The target was the flagellar secretion chaperone FliS from Paenibacillaceae.

Target sequence: MAMPNAYQSYQKNKYETASPHRLTLMLYNGAVQFAERAHKAIQSGSLEDTNKYIQKVQDIIYELMTSLNEPEGGELARNLKNIYVYLIDRLVQANIKKNADYVEEVIRHLKELQSAWEQIGKEVSLG

Starting minibinder sequence: MDFPKLTRKEALRELQRYHAELEEIGRQAGDNRELRRAVRRGLLALMLIVQDFQQDRAAMGDEEADALLRELAEVGARVVERVQEEAAR

Computed backbone of the complex, before any changes:
């Protein structure tokens, strides 16, 4: 049953839960959505929701960061990690100061990352 | 000639060379906003290619990992081509 038929290809196509590209896209989508909710929470004065949604964005960025191995990935992995660290710091400041401008900056960078990721997906899907 | 010479380290060096090439295009872009945006996106894409590879690395053997990063380096080459096309407009 598990042997030399189209079974493995069928299971991948039918039961594939996520590809690397789809998983990362979902993480960026979630981070943008939570950051937009954090922005609204700051504007409405909801301190509890501000903290909640900022933490959710930070959790997603930490997850993205933990996959990076700087010794193996070199300058490119280090540069990307530095971007993520910067965004985490901006979110810390946004939460401390209750200042939506820091969240707006984070949203802008997350959307740039998302756009670059979508470009990779288009180039990969050509094959 | 030895085809197995291309390793993950060699593919990563290709990606780093592409990143440096995009940085040079960016230095020459001046006030061209669309080119600067294309360069920025390309630089991020090259970094994200490495992250994409590393997210799956633990699930692969060495030969699969070498092959995947070589394929992703070819994706990186296409990313550079898109920016070069924008620079030529």
């Amino acid at each position: 049953m598990a042997m030399p038929n189209a079974y493995q290809s069928y299971q991948k196509n039918k039961y594939e839960t996520a590809s690397p590209h789809r998983l990362t896209l979902m993480l960026y989508n979630g981070a943008v959505q939570f950051a937009e909710r954090a922005h609204k929470a700051i504007q409405s004065g909801s301190l509890e929701d501000t903290n909640k949604y900022i933490q959710k964005v930070q959790d997603i960025i930490y997850e993205l960061m933990t996959s990076l191995n700087e010794p193996e990935g070199g300058e490119l992995a280090r540069n990307l990690k530095n971007i993520y660290v910067y965004l985490i710091d901006r979110l810390v400041q946004a939460n401390i100061k209750k200042n939506a401008d820091y969240v707006e900056e984070v949203i802008r960078h997350l959307k740039e990352l998302q756009s670059a990721w979508e470009q990779i997906g288009k180039e990969v899907s050509l094959g | 000639m030895d085809f197995p010479k291309l390793t993950r380290k060699e593919a990563l060096r290709e990606l780093q060379r592409y990143h440096a090439e995009l940085e040079e295009i960016g230095r020459q872009a001046g006030d061209n906003r669309e080119l600067r945006r294309a360069v920025r996106r390309g630089l991020l894409a090259l970094m994200l290619i490495v992250q994409d590879f590393q997210q799956d690395r633990a699930a692969m053997g060495d030969e699969e990992a070498d092959a995947l990063l070589r394929e992703l380096a070819e994706v990186g080459a296409r990313v550079v081509e898109r920016v070069q096309e924008e620079a030529a407009r």

All structures and effects on binding described here were predicted by computer, not measured in a laboratory.

## Variant 1: L48E

The swap L48E, in binder helix 2, scored far below the starting design, which served as the first parent. The leucine had nestled among target L80, L113, A116 and W117, whereas the variant could not be placed reliably on FliS. Burying a charged carboxylate among nonpolar side chains is costly, which probably explains the drop.

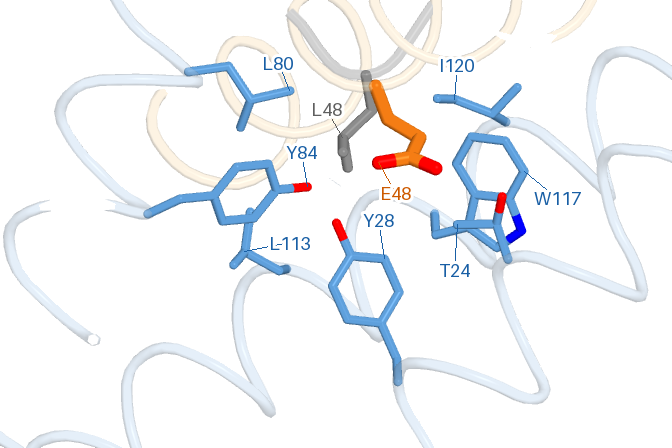
L48E laid onto the parent's pose, with the old side chain gray, the new one orange and target residues, including L80, L113 and W117, blue. Dashes in these pictures mark polar contacts in a single prediction; a bond that most other predictions lack is treated as absent in the text.

## Variant 2: R82V

R82V, in helix 3, was inferior to the parent by the score. The arginine had rested against target E123 and formed a salt bridge with it. Valine has neither the reach nor the charge for that pairing, a plausible cause, although the variant's own contacts were too uncertain to read.

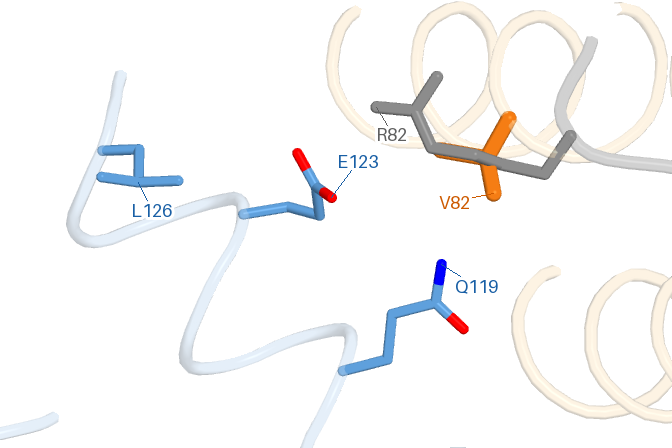
R82V with target Q119, E123 and L126.

## Variant 3: R78Y

One turn earlier in helix 3, R78Y scored far below the parent. R78 had formed a salt bridge with target E123 and a hydrogen bond to its backbone. No dependable arrangement emerged with tyrosine, so either the lost charge or the bulky ring could have been responsible.

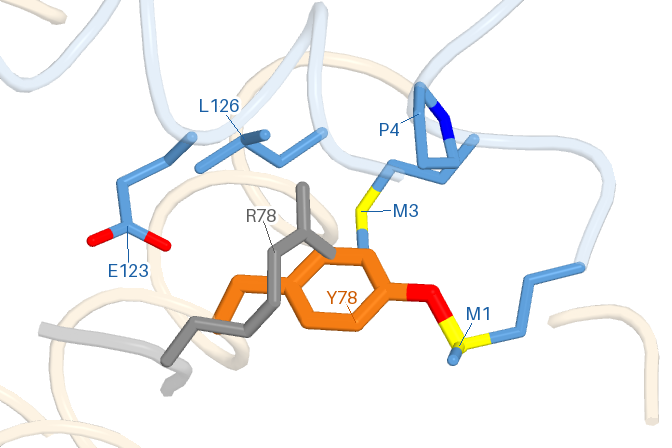
R78Y with target residues including E123 and L126.

## Variant 4: Q51V

With Q51V in helix 2, the design scored below the parent. The glutamine had hydrogen-bonded to target S67, Y84 and the backbone of L64, while touching L68, L80 and Y84. The variant's placement was uncertain. A valine side chain cannot form hydrogen bonds, so this site may need a longer residue with a polar tip.

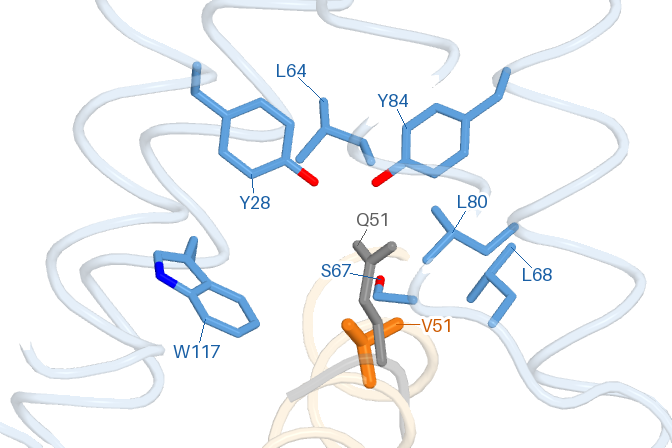
Q51V amid target residues including L64, S67 and Y84.

## Variant 5: L15M

The helix 1 swap L15M was far inferior to the parent by the score. L15 had only grazed target L76, yet the variant yielded no trustworthy complex. The contacts do not explain so large an effect; perhaps the leucine supported the binder's own fold.

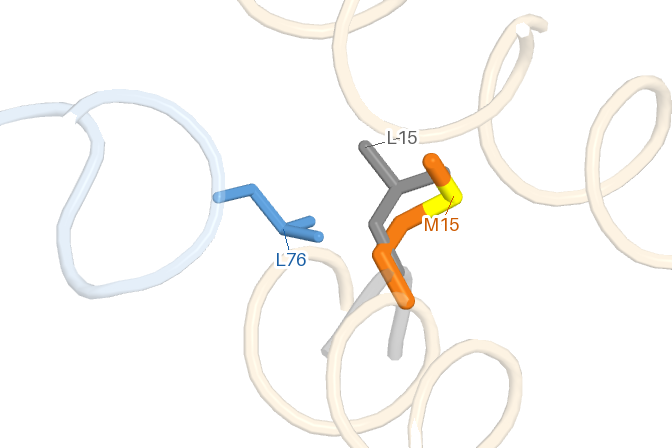
L15M beside target L76.

## Variant 6: M47A/V75F

M47A/V75F, in helices 2 and 3, scored far below the parent. M47 had lain across target N79, L80 and I83, and binder V75 had met target V124. The variant could not be positioned with confidence. Alanine may have left a hollow, or phenylalanine may have crowded its neighbours, but neither swap was tested alone.

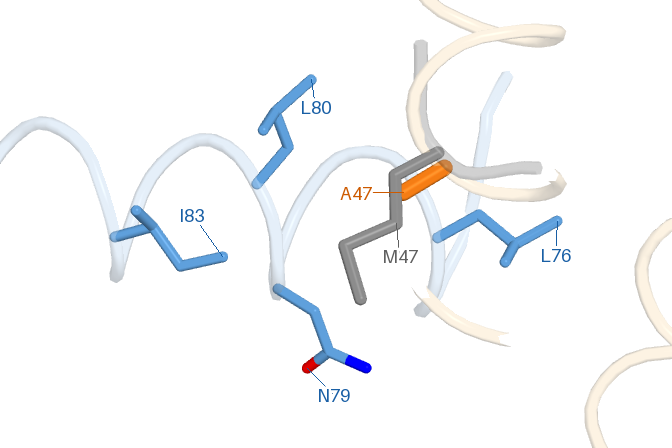
M47A with target L76, N79, L80 and I83.

## Variant 7: I49L

I49L, in helix 2, scored below the parent. Both side chains touched target I120, so the contacts offer no clear cause. The two residues differ only in where they branch, suggesting that shape mattered here.

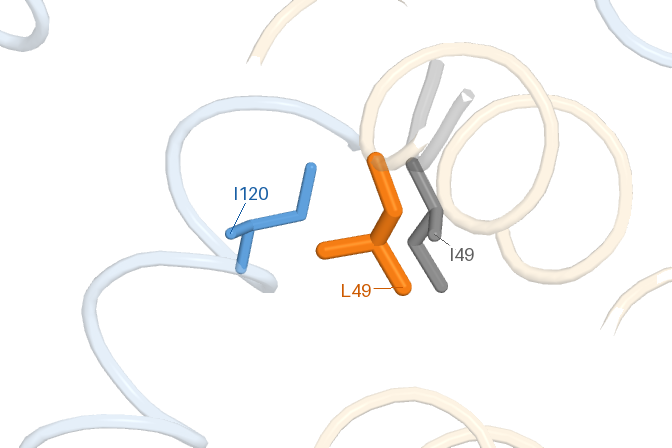
I49L beside target I120.

## Variant 8: H19Y

H19Y, in helix 1, scored far above the parent and was carried forward. The histidine had leaned on target L76; tyrosine kept that contact and added a hydrogen bond to target N79. Its longer, hydroxyl-tipped side chain probably suited a surface where a nonpolar patch lies beside an amide.

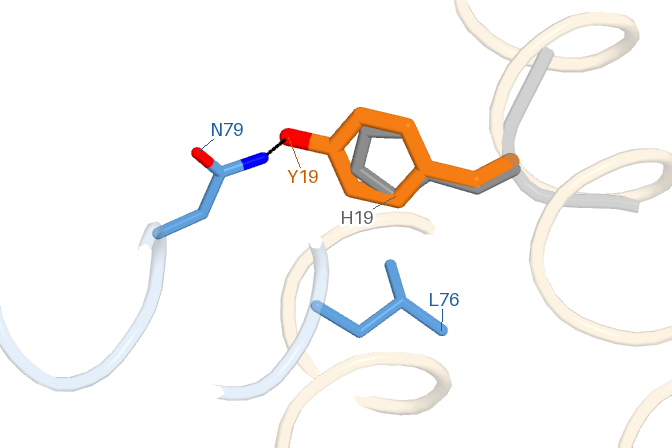
H19Y with target L76 and N79.

## Variant 9: L44V

Against the new parent, the helix 2 swap L44V was far inferior by the score. Leucine had touched target E112 and L113, whereas valine touched L113 and A116. Binder R41 also lost contact with target Q119, and binder Q54 with target L68. Valine is shorter and less suited to helices, so it may have altered how helix 2 sat on FliS.

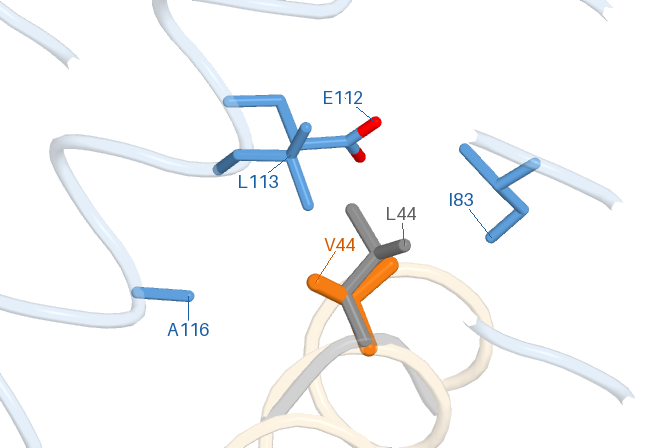
L44V with target I83, E112, L113 and A116.

## Variant 10: I49M

The variant with I49M in helix 2 scored below the parent. Methionine still reached target I120, but binder Q54 lost its contact with target L68. Together with I49L, this suggests that isoleucine's compact, branched shape fitted better than other nonpolar side chains of similar size.

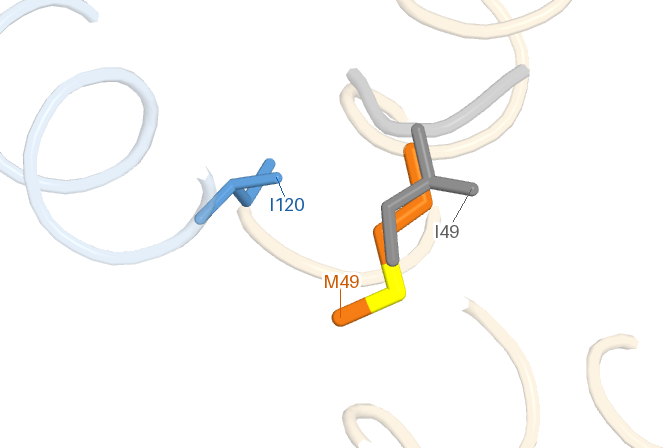
I49M beside target I120.

## Variant 11: L44M

By the score, L44M in helix 2 was inferior to the parent. Methionine retained the contacts with target E112 and L113. Elsewhere, binder V75 gained target E123 as a neighbour, while binder R41 lost target Q119. Since both a shorter and a more flexible replacement fell short, leucine's particular shape seemed to be preferred.

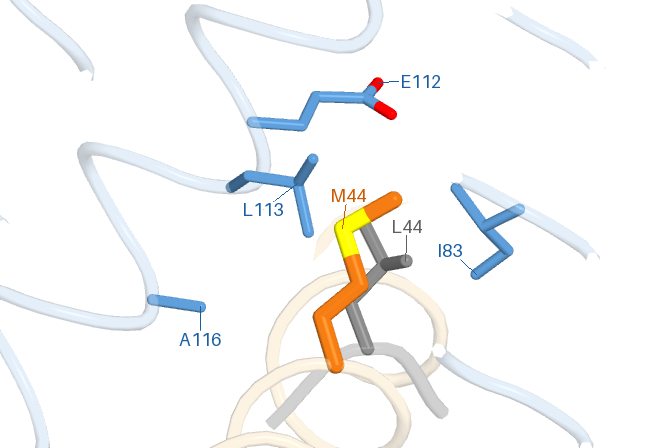
L44M with target I83, E112, L113 and A116.

## Variant 12: L15V/R78N

L15V/R78N, in helices 1 and 3, scored far below the parent. L15 had made only glancing contact with target L76, and binder R78 had hydrogen-bonded to the backbone of target E123. No reliable complex was predicted for the variant. Both positions had been sensitive to single swaps, so either could have contributed.

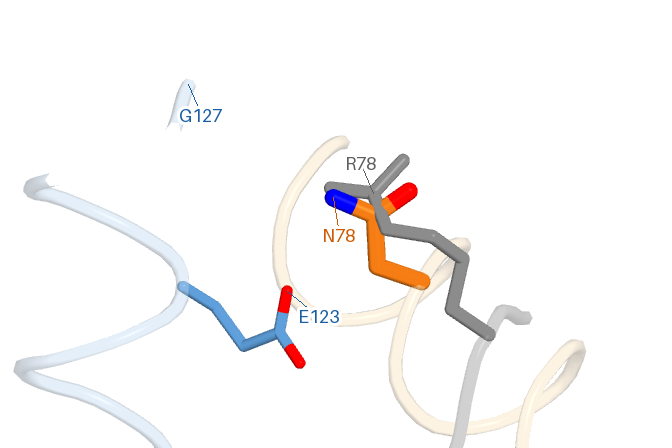
R78N with target E123 and G127.

## Variant 13: L12Y/D52Y

L12Y/D52Y, in helices 1 and 2, was far superior by the score, and both swaps joined H19Y in the parent. Y12 kept the leucine's contact with target G73 and extended to E72. Where binder D52 had touched only target W117, Y52 spread across H21, W117, I120 and V124. An aromatic ring plausibly suited that largely nonpolar patch better than a carboxylate, although the gain cannot be assigned to either swap alone.

The surroundings shifted too. Binder Q51 gained contact with target W117, and binder Q55 with target P20. The improvement came despite binder E23 approaching the like-charged target E75, and binder R41 losing its hold on target S115, A116 and Q119.

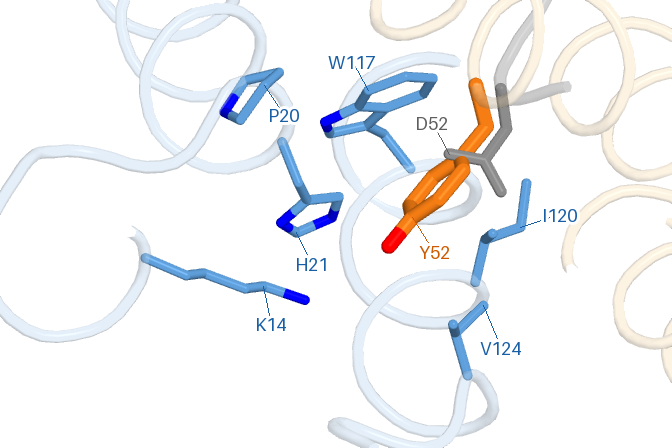
D52Y with target residues including H21, W117, I120 and V124.

## Variant 14: Q54W

Q54W, in helix 2, scored below this updated parent. The glutamine had touched N69, in a target loop, and hydrogen-bonded to its backbone. Tryptophan lay against target N69 and E72 without that bond. Meanwhile, binder Y12 lost target E72, and binder Q16 lost its hydrogen bond and packing with target E75. The large ring may have displaced more useful interactions than it supplied.

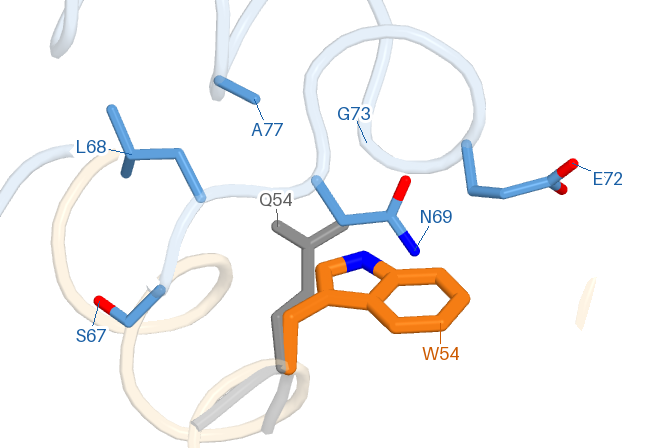
Q54W with target residues including N69 and E72.

## Variant 15: L44V/Q54F

The helix 2 pair L44V/Q54F was inferior to the parent by the score. V44 kept the leucine's contact with target E112. Binder F54 covered target L68, N69, E72 and G73, but gave up the backbone hydrogen bond to N69.

Binder V50 newly touched target A77, and binder R78 regained its bond to the backbone of target E123. However, binder Q16 parted from target E75, and binder Y19 lost its hydrogen bond to target N79. As with Q54W, broader packing may not have repaid the lost polar contacts, but L44V had already been harmful alone in an earlier parent, leaving the effect of Q54F unresolved.

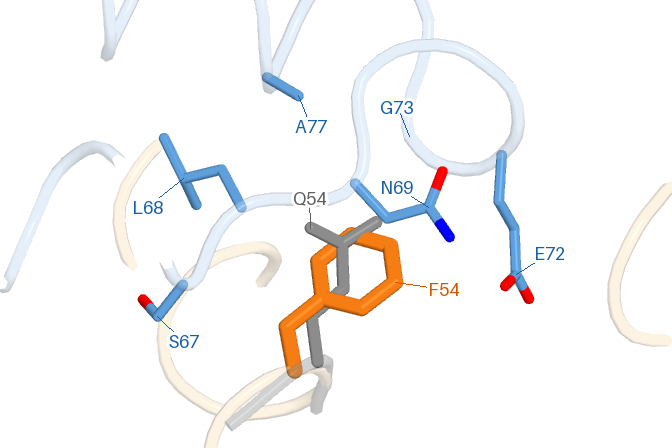
Q54F with target residues including L68, N69, E72 and G73.

## Variant 16: R40D/R78K

R40D/R78K, in helices 2 and 3, scored about level with the parent and was not kept. R40 had formed a salt bridge with target E112 and a hydrogen bond to H109, while binder R78 had paired with target E123. Neither replacement held a persistent target contact. Binder L44 gained target L113 and A116, and binder Q51 traded packing against target Y84 for a hydrogen bond to Y28.

These salt bridges therefore seemed dispensable here, or were offset by the other shifts. Lysine preserved a positive charge at position 78, which might explain the contrast with tyrosine and asparagine, though the parents and accompanying swaps differed.

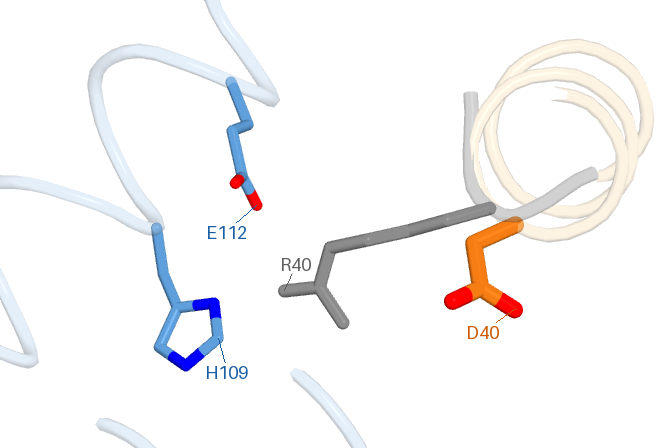
R40D with target H109 and E112.

## Variant 17: D56H

D56H, in helix 2, scored above the parent and was retained. Aspartate had touched only target P20, whereas histidine also reached H21 and L126. Its ring probably offered these residues a better packing surface than a small, charged group. Binder Q55 lost target P20, and binder L44 and Q51 shifted just as in the preceding variant. Those shared shifts had brought no net gain there, which points tentatively to the histidine's own contacts.

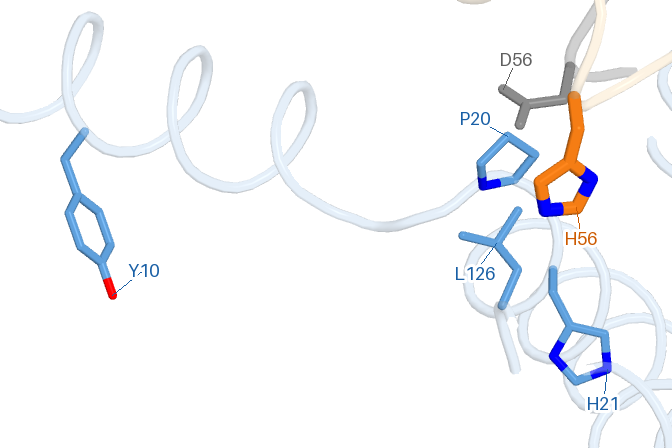
D56H with target Y10, P20, H21 and L126.

## The final design

The best design carried L12Y/H19Y/D52Y/D56H, scored far above the start and had a confidently predicted interface.

Final sequence: MDFPKLTRKEAYRELQRYYAELEEIGRQAGDNRELRRAVRRGLLALMLIVQYFQQHRAAMGDEEADALLRELAEVGARVVERVQEEAAR

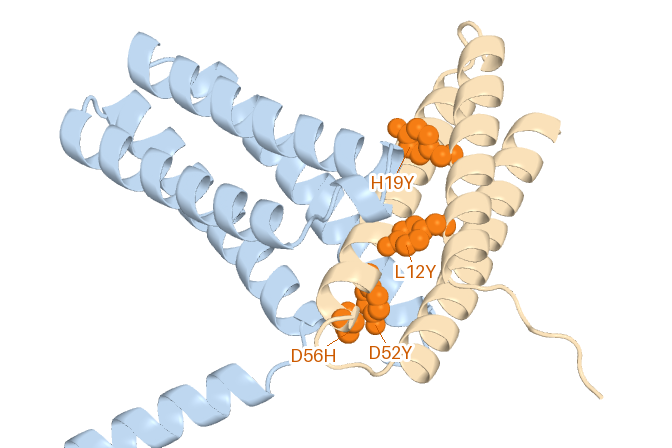
The final complex, with FliS pale blue, the binder pale orange and the side chains from L12Y/H19Y/D52Y/D56H as orange spheres.

## What FliS wants from a binder

The predictions favored a nonpolar core on binder helix 2, with L44, M47, L48 and I49 facing target L80, I83, L113, A116, W117 and I120. Shape appeared to count, since leucine was preferred at 44 and isoleucine at 49 over similar residues. Beside this core, they favored glutamine at binder position 51, hydrogen-bonded in the final model to target Y28 and Y84, and at position 54, bonded to the backbone of target N69.

Gains in predicted binding came from rings around the core: tyrosine at binder position 19 reaching target N79, histidine at 56 meeting target P20, H21 and L126, and tyrosines at 12 and 52, tested only together. On helix 3, the predictions favored arginine at 82 opposite target E123, and possibly a positive charge at 78.

They disfavored a negative charge at binder position 48, valine at 44, 51 or 82, tyrosine at 78, the M47A/V75F pair and even a conservative change at L15. Nor was a ring welcome everywhere: at position 54, the predictions preferred a hydrogen-bonding glutamine to the bulk of tryptophan.